# Side-chain mutations in a minibinder against a Solirubrobacter FCD domain-containing protein

The target was an FCD domain-containing protein from Solirubrobacter, and the sequence used may represent a single domain of it. The binding site was a largely helical surface on which leucines lay among arginines and other polar residues.

Target sequence: MSVSRSTSHSLRELRDDGGLDQTLQNLLRALTLNLELRSRYRVFEFEATQDGHDDTARMFRDVRAVQDEQIDRLRAALQLHLGAAGESHAL

The binder was a 64-residue minibinder with three helices.

Starting sequence: SQMYEDMFKTYGELVESAVAKGFSADEAVDLLMKIVRNMDLREENRRIALQALSDVKEEMRRRQ

All structures and binding effects described here were predicted by computation, and none was measured in a laboratory. Each mutation was made in the working design, meaning the best binder sequence up to that point, and was kept only if it improved the prediction.

Design 1. The E13Q mutation removed a charge from binder helix 1, where E13 lay against target R75 and formed a salt bridge with it. The mutation was predicted to spare affinity for the target, and the starting sequence remained the working design. Q13 only grazed target R75 and Q79, which suggested that the salt bridge contributed little net stability, as is common for ion pairs exposed to water.

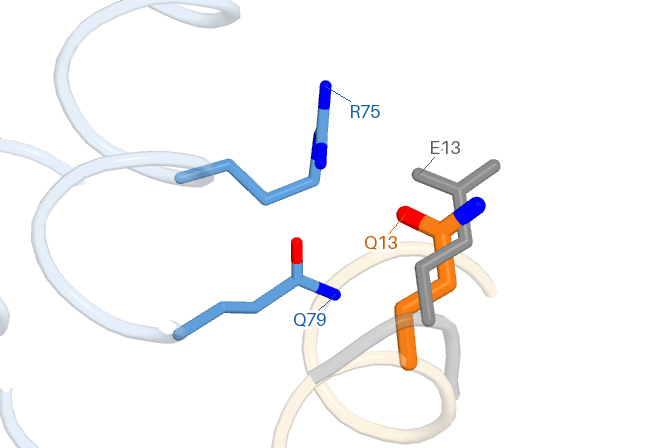
The E13Q mutation near target R75 and Q79, with the old side chain in gray, the new one in orange and target residues in blue. Only one of the repeated predictions is pictured each time, with dashes for its possible hydrogen bonds; some don't hold up in repeat predictions, and the text doesn't count them.

Design 2. In binder helix 2, L32V shortened a leucine that rested on target L28. The variant was expected to bind about as well as the working design and was set aside. V32 still reached target L28, so a smaller aliphatic group apparently sufficed, although binder E13 lost its packing against target R75.

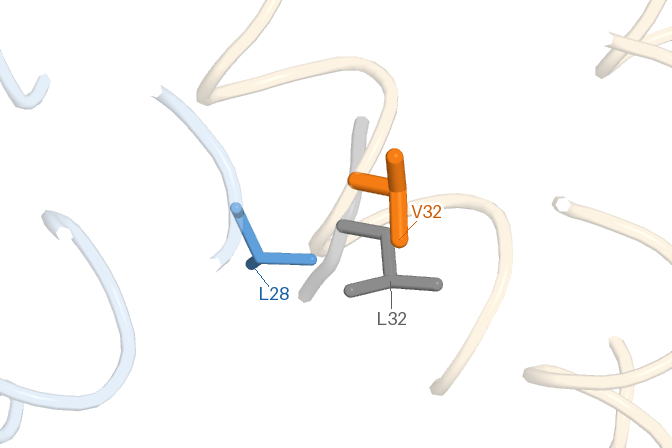
The L32V mutation beside target L28.

Design 3. The M39Y mutation placed an aromatic ring in a binder loop, where methionine had touched target R29 and T32. Predicted engagement of the target waned, and M39 was retained. The tyrosine could not be placed with confidence, so the contacts offered no explanation, though a rigid ring may be harder to accommodate here than a flexible chain.

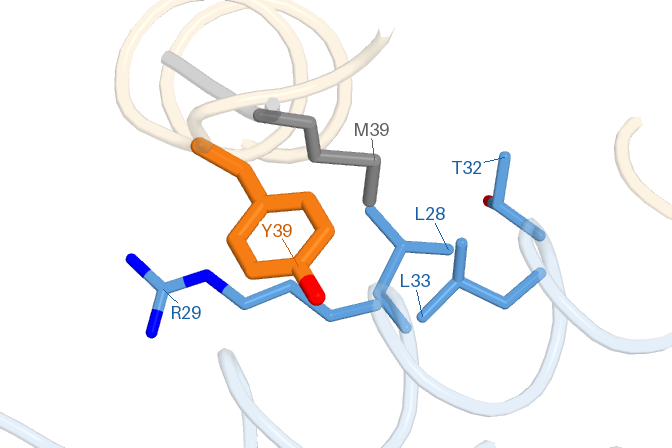
The M39Y mutation with target L28, R29, T32 and L33.

Design 4. In binder helix 1, S17N replaced a serine lying against target Q79 with a larger polar residue. The variant behaved in the model as a binder equivalent to the working design and was not kept. N17 met the same glutamine, and its amide seemed to add nothing useful.

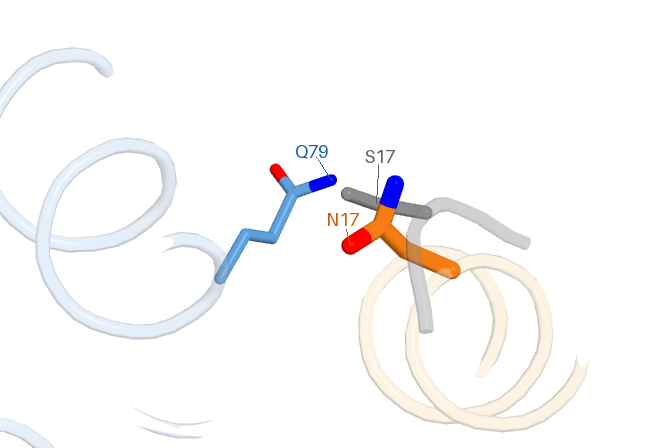
The S17N mutation beside target Q79.

Design 5. The M39L mutation substituted a branched aliphatic residue for the loop methionine that contacted target R29 and T32. The computed effect was inconsequential, leaving the working design unchanged. L39 touched only target R29, while binder L14, L32 and K34 gained contacts with target Q79, L82 and L20, respectively. Either the contact with target T32 mattered little or these adjustments offset its loss.

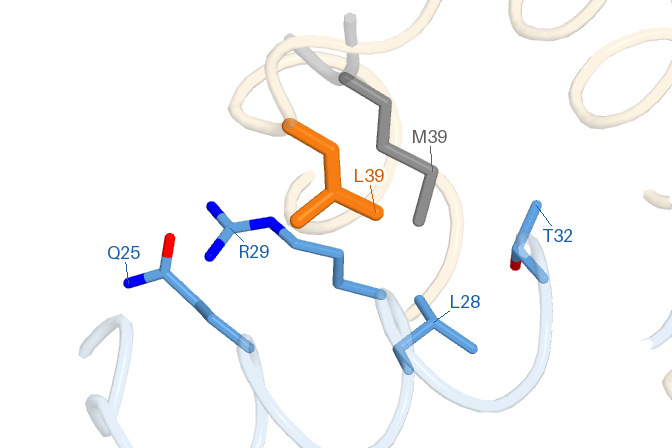
The M39L mutation with target Q25, L28, R29 and T32.

Design 6. In the loop between binder helices 1 and 2, F23H exchanged a phenyl ring that sat against target L82 and G86 for an imidazole. Engineered into the working design, the mutation tightened predicted binding and was carried forward. H23 lay against target G83 and hydrogen-bonded to its backbone, and binder I35 gained a contact with target L24. Backbone groups near the end of a helix often lack partners, which probably made a small polar ring a better match than a purely hydrophobic one.

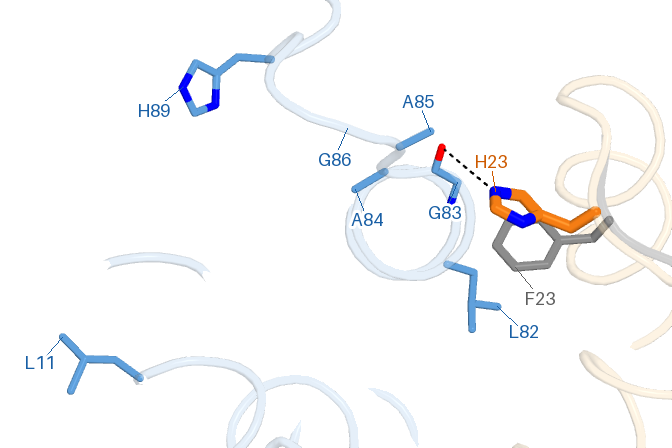
The F23H mutation with target residues including L11, L82, G83 and G86.

Design 7. The R42P mutation replaced a binder loop arginine that sat close to another positive charge, target R40. It boosted predicted affinity, and the working design became F23H/R42P. P42 made no lasting contact with the target; elsewhere, binder L31 gained target L20 and binder L41 lost target T32. Relief of charge repulsion was a plausible cause, but proline may also have stiffened the loop, and this design could not separate the two effects.

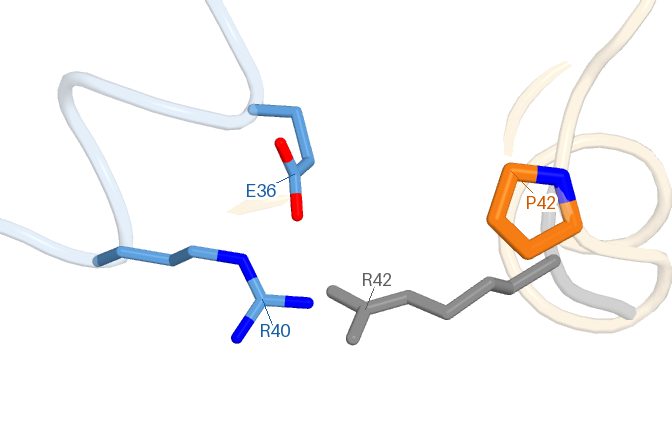
The binder mutation R42P with target E36 and R40.

Design 8. In binder helix 2, L31F enlarged a leucine nestled among target L11, R15 and L20. The variant was expected to bind far less avidly than the working design and was rejected. F31 contacted target L24 instead. Binder E27 lost its packing and salt bridge with target R12, and binder D30 no longer rested on target R15. The ring probably did not fit the space that leucine had filled and so disturbed the neighboring part of the interface.

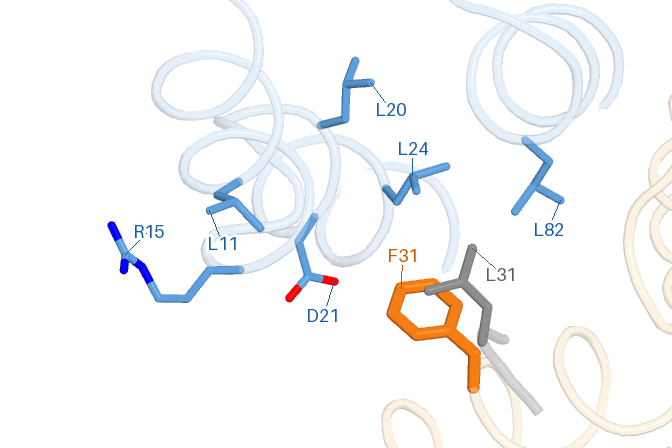
The binder mutation L31F with target residues including L11, R15, L20 and L24.

Design 9. The D6P mutation removed an aspartate in binder helix 1 that formed salt bridges with target R38 and R42. Modelled engagement of the target waned, so D6 stayed. P6 merely brushed target L35 and S39, and binder Q2 parted from target R42, although binder L41 gained target L33. Both the lost charge pairing and the tendency of proline to distort helices could have contributed.

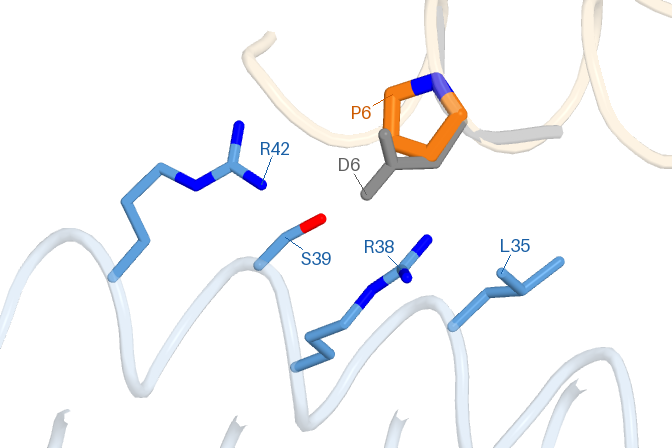
The D6P mutation with target L35, R38, S39 and R42.

Design 10. In binder helix 2, I35F put a ring in place of an isoleucine that contacted target L24, Q25 and L28. The variant behaved computationally as a severely compromised binder and was discarded. F35 touched target L20, L24 and L28, and binder L41 gained target T32 and L33. However, binder H23 lost its hydrogen bonds to the backbone of target L82 and G83, and binder E27 lost its packing on target R12. The extra bulk appeared to find hydrophobic partners at the expense of the fit elsewhere.

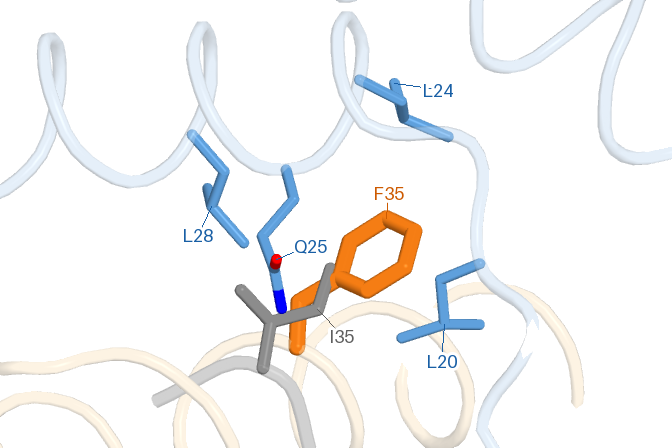
The I35F mutation with target L20, L24, Q25 and L28.

Design 11. The S17T mutation added a methyl group to the binder serine that lay against target Q79. The computed effect was strongly detrimental, and serine was retained. T17 kept that contact and even hydrogen-bonded to the glutamine, but binder H23 lost target L11 and its bond to the target G83 backbone, while binder E27 lost its packing on target R12. Since the larger asparagine had been tolerated, branching at the beta carbon was a likelier cause than size alone.

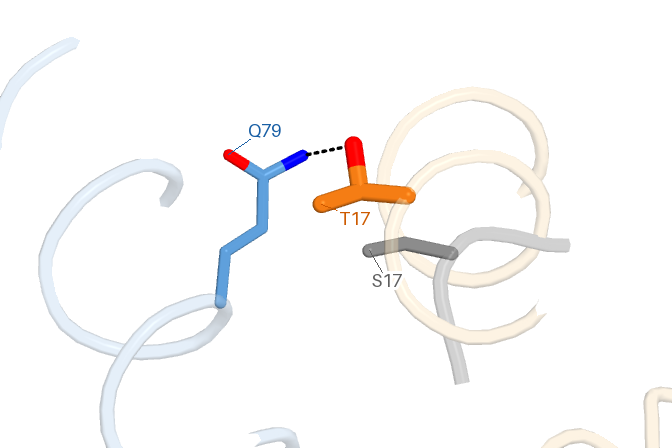
The S17T mutation beside target Q79.

Design 12. In binder helix 1, M7N introduced a polar amide where methionine made only glancing contact with target T32 and L35. Built into the working design, the mutation greatly loosened predicted binding and was dropped. N7 skimmed target L35, and binder L41 gained target L33. Binder E13 and H23 lost backbone-mediated hydrogen bonds with target Q79 and L82, respectively, and binder D30 lost its packing on target R15. The local contacts hardly explained so large an effect; asparagine may have weakened the helix or the binder's own hydrophobic packing.

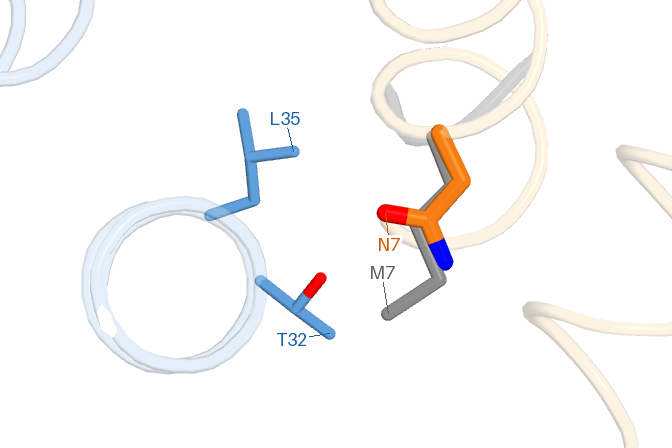
The M7N mutation with target T32 and L35.

Design 13. The H23Y mutation replaced the binder loop histidine, which touched target L11 and hydrogen-bonded to the backbone of target L82 and G83. It was predicted to compromise affinity, and H23 remained. Y23 made only marginal contact with target L82, A85 and G86. Binder E27 and D30 lost contacts with target R12 and R15, although binder L41 gained target L33. Tyrosine can donate a hydrogen bond, but its longer reach probably could not reproduce the geometry of histidine.

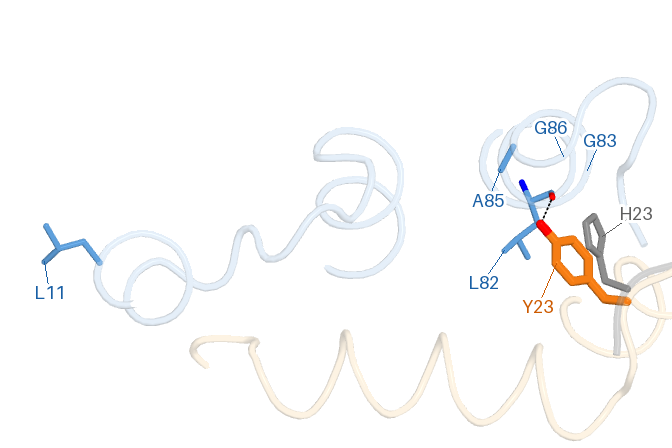
The H23Y mutation with target L11, L82, G83, A85 and G86.

Design 14. In binder helix 1, L14V trimmed a leucine that lay against target R75, L78 and Q79. The variant was expected to bind more avidly, and the working design became L14V/F23H/R42P. V14 kept target L78 and Q79 but gave up R75, while binder H23 gained packing against target G83. The shorter side chain may have let the helix and its adjoining loop settle more snugly onto the target.

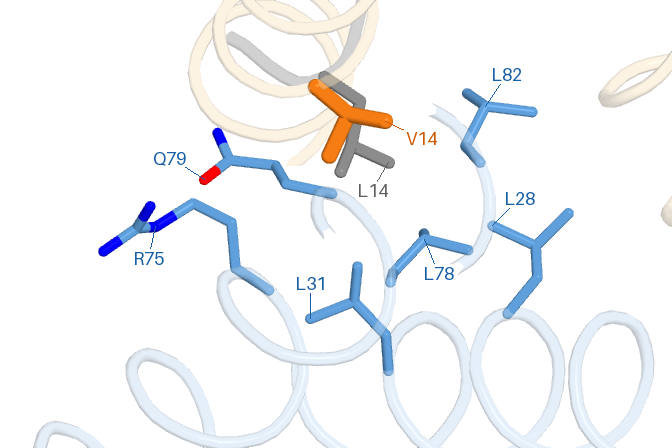
The binder mutation L14V with target residues including R75, L78 and Q79.

Design 15. The I35L mutation swapped isomers at a position in binder helix 2 that now contacted target L20, Q25 and L28. Predicted engagement persisted essentially unchanged, and isoleucine was kept. The new leucine touched target L24, Q25 and L28 and made a backbone hydrogen bond with Q25, while binder M7 and H23 lost packing against target L35 and G83, respectively. Taken with I35F, this suggested that aliphatic character and size mattered more here than the branching pattern.

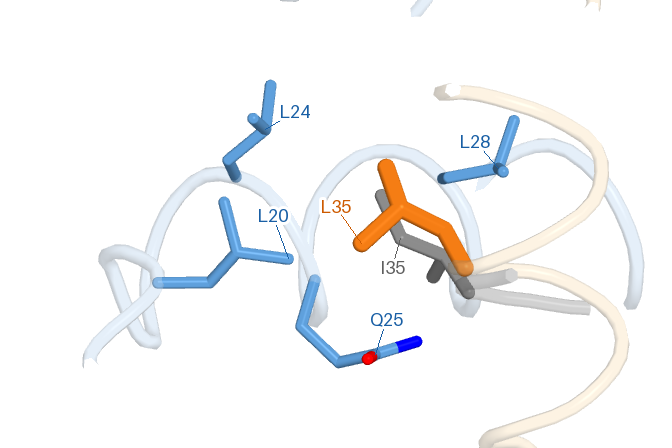
The I35L mutation with target L20, L24, Q25 and L28.

Design 16. The L31F mutation was made again, now alongside V14, with binder L31 surrounded by target L11, L14, R15 and L20. The variant behaved in the model as a severely compromised binder and was not adopted. F31 moved to target L24 and L82, binder H23 lost its hydrogen bonds to the target backbone, and binder E27 lost its packing on target R12. New contacts from binder M3 to target S39 and from binder N45 to target E36 did not compensate. The same result in two backgrounds supported the inference that this pocket could not hold the ring.

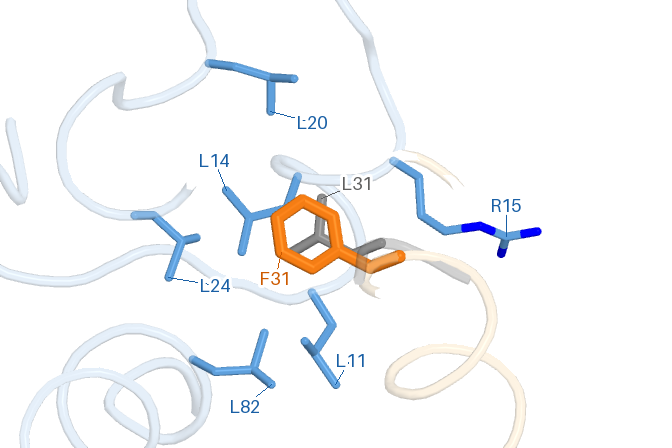
The binder mutation L31F with target L11, L14, R15, L20, L24 and L82.

Design 17. The E13Q mutation was also repeated, with binder E13 now making a backbone hydrogen bond with target Q79 in addition to its packing and salt bridge with target R75. The computed effect was inconsequential, so E13 stayed. Q13 lay against target R75 and hydrogen-bonded to it, again implying that the negative charge was dispensable.

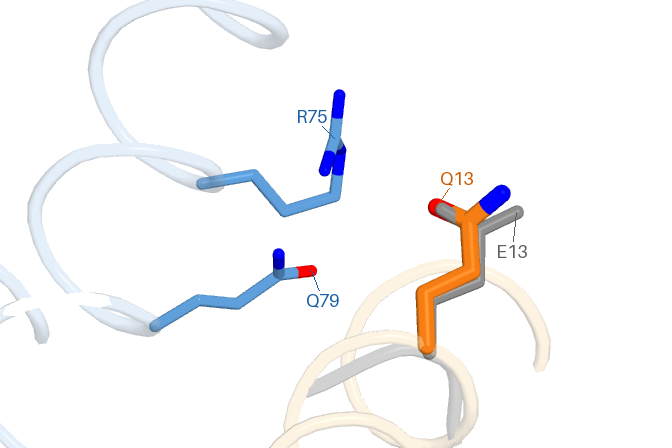
The E13Q mutation with target R75 and Q79.

Design 18. In binder helix 1, M7V shortened the methionine, which now rested on target L35. Introduced into the working design, the mutation preserved predicted binding and was not carried forward. V7 maintained that contact, and binder N45 gained one with target E36. The contrast with M7N suggested that this position needed hydrophobic character more than length.

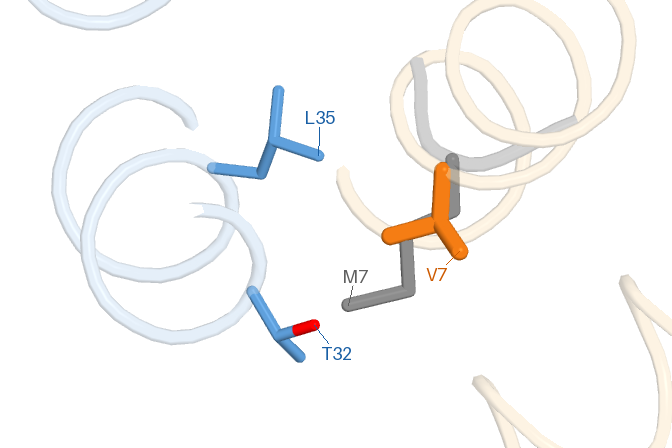
The M7V mutation with target T32 and L35.

Design 19. The L32M mutation put an unbranched chain in place of the leucine in binder helix 2 that touched target L28. It was predicted to spare affinity, and the working design stood. M32 kept that contact, while binder M3 and M39 gained target S39 and L33, respectively, and binder N45 hydrogen-bonded to target E36. Leucine, valine and methionine all seemed to supply enough nonpolar surface at this position.

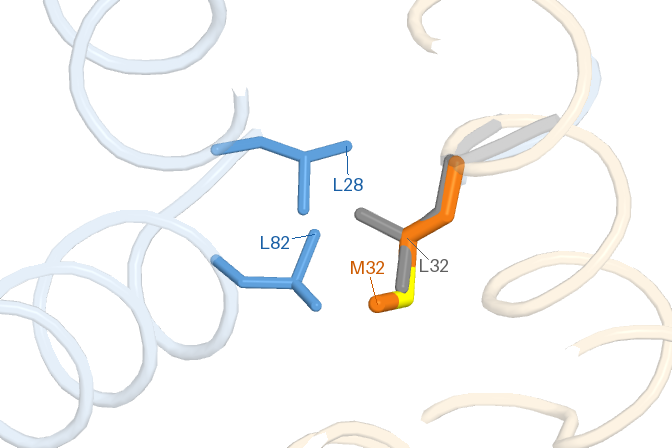
The L32M mutation with target L28 and L82.

The best design overall was L14V/F23H/R42P. It was predicted to bind far better than the starting sequence, and its interface was modelled with confidence.

Final sequence: SQMYEDMFKTYGEVVESAVAKGHSADEAVDLLMKIVRNMDLPEENRRIALQALSDVKEEMRRRQ

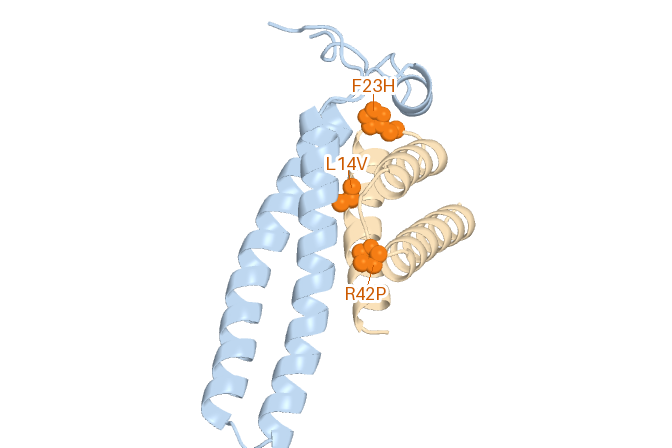
The final complex, with the target in pale blue, the binder in pale orange and the side chains that differ from the start as orange spheres.

Against this target, the predictions favored two binder helices presenting modestly sized aliphatic side chains to the target's leucines. Binder position 31 preferred leucine among target L11, L14, R15 and L20, position 35 took isoleucine or leucine against target Q25 and L28, and position 14 did better with valine than leucine beside target L78 and Q79. Binder positions 7, 32 and 39 each accepted more than one nonaromatic hydrophobic residue.

Among the polar positions, the predictions favored histidine at binder position 23, within hydrogen-bonding reach of the backbone of target L82 and G83. They also favored aspartate over proline at binder position 6, facing target R38, and proline over arginine at binder position 42, where arginine had approached target R40. Glutamate or glutamine served at binder position 13, and serine or asparagine at 17. The binder substitutions to avoid were phenylalanine at 31 or 35, threonine at 17 and asparagine at 7, followed by tyrosine at 23 or 39 and proline at 6. The largest predicted losses all came with contacts broken away from the mutated residue, so a new local contact was best judged by what happened to the rest of the interface.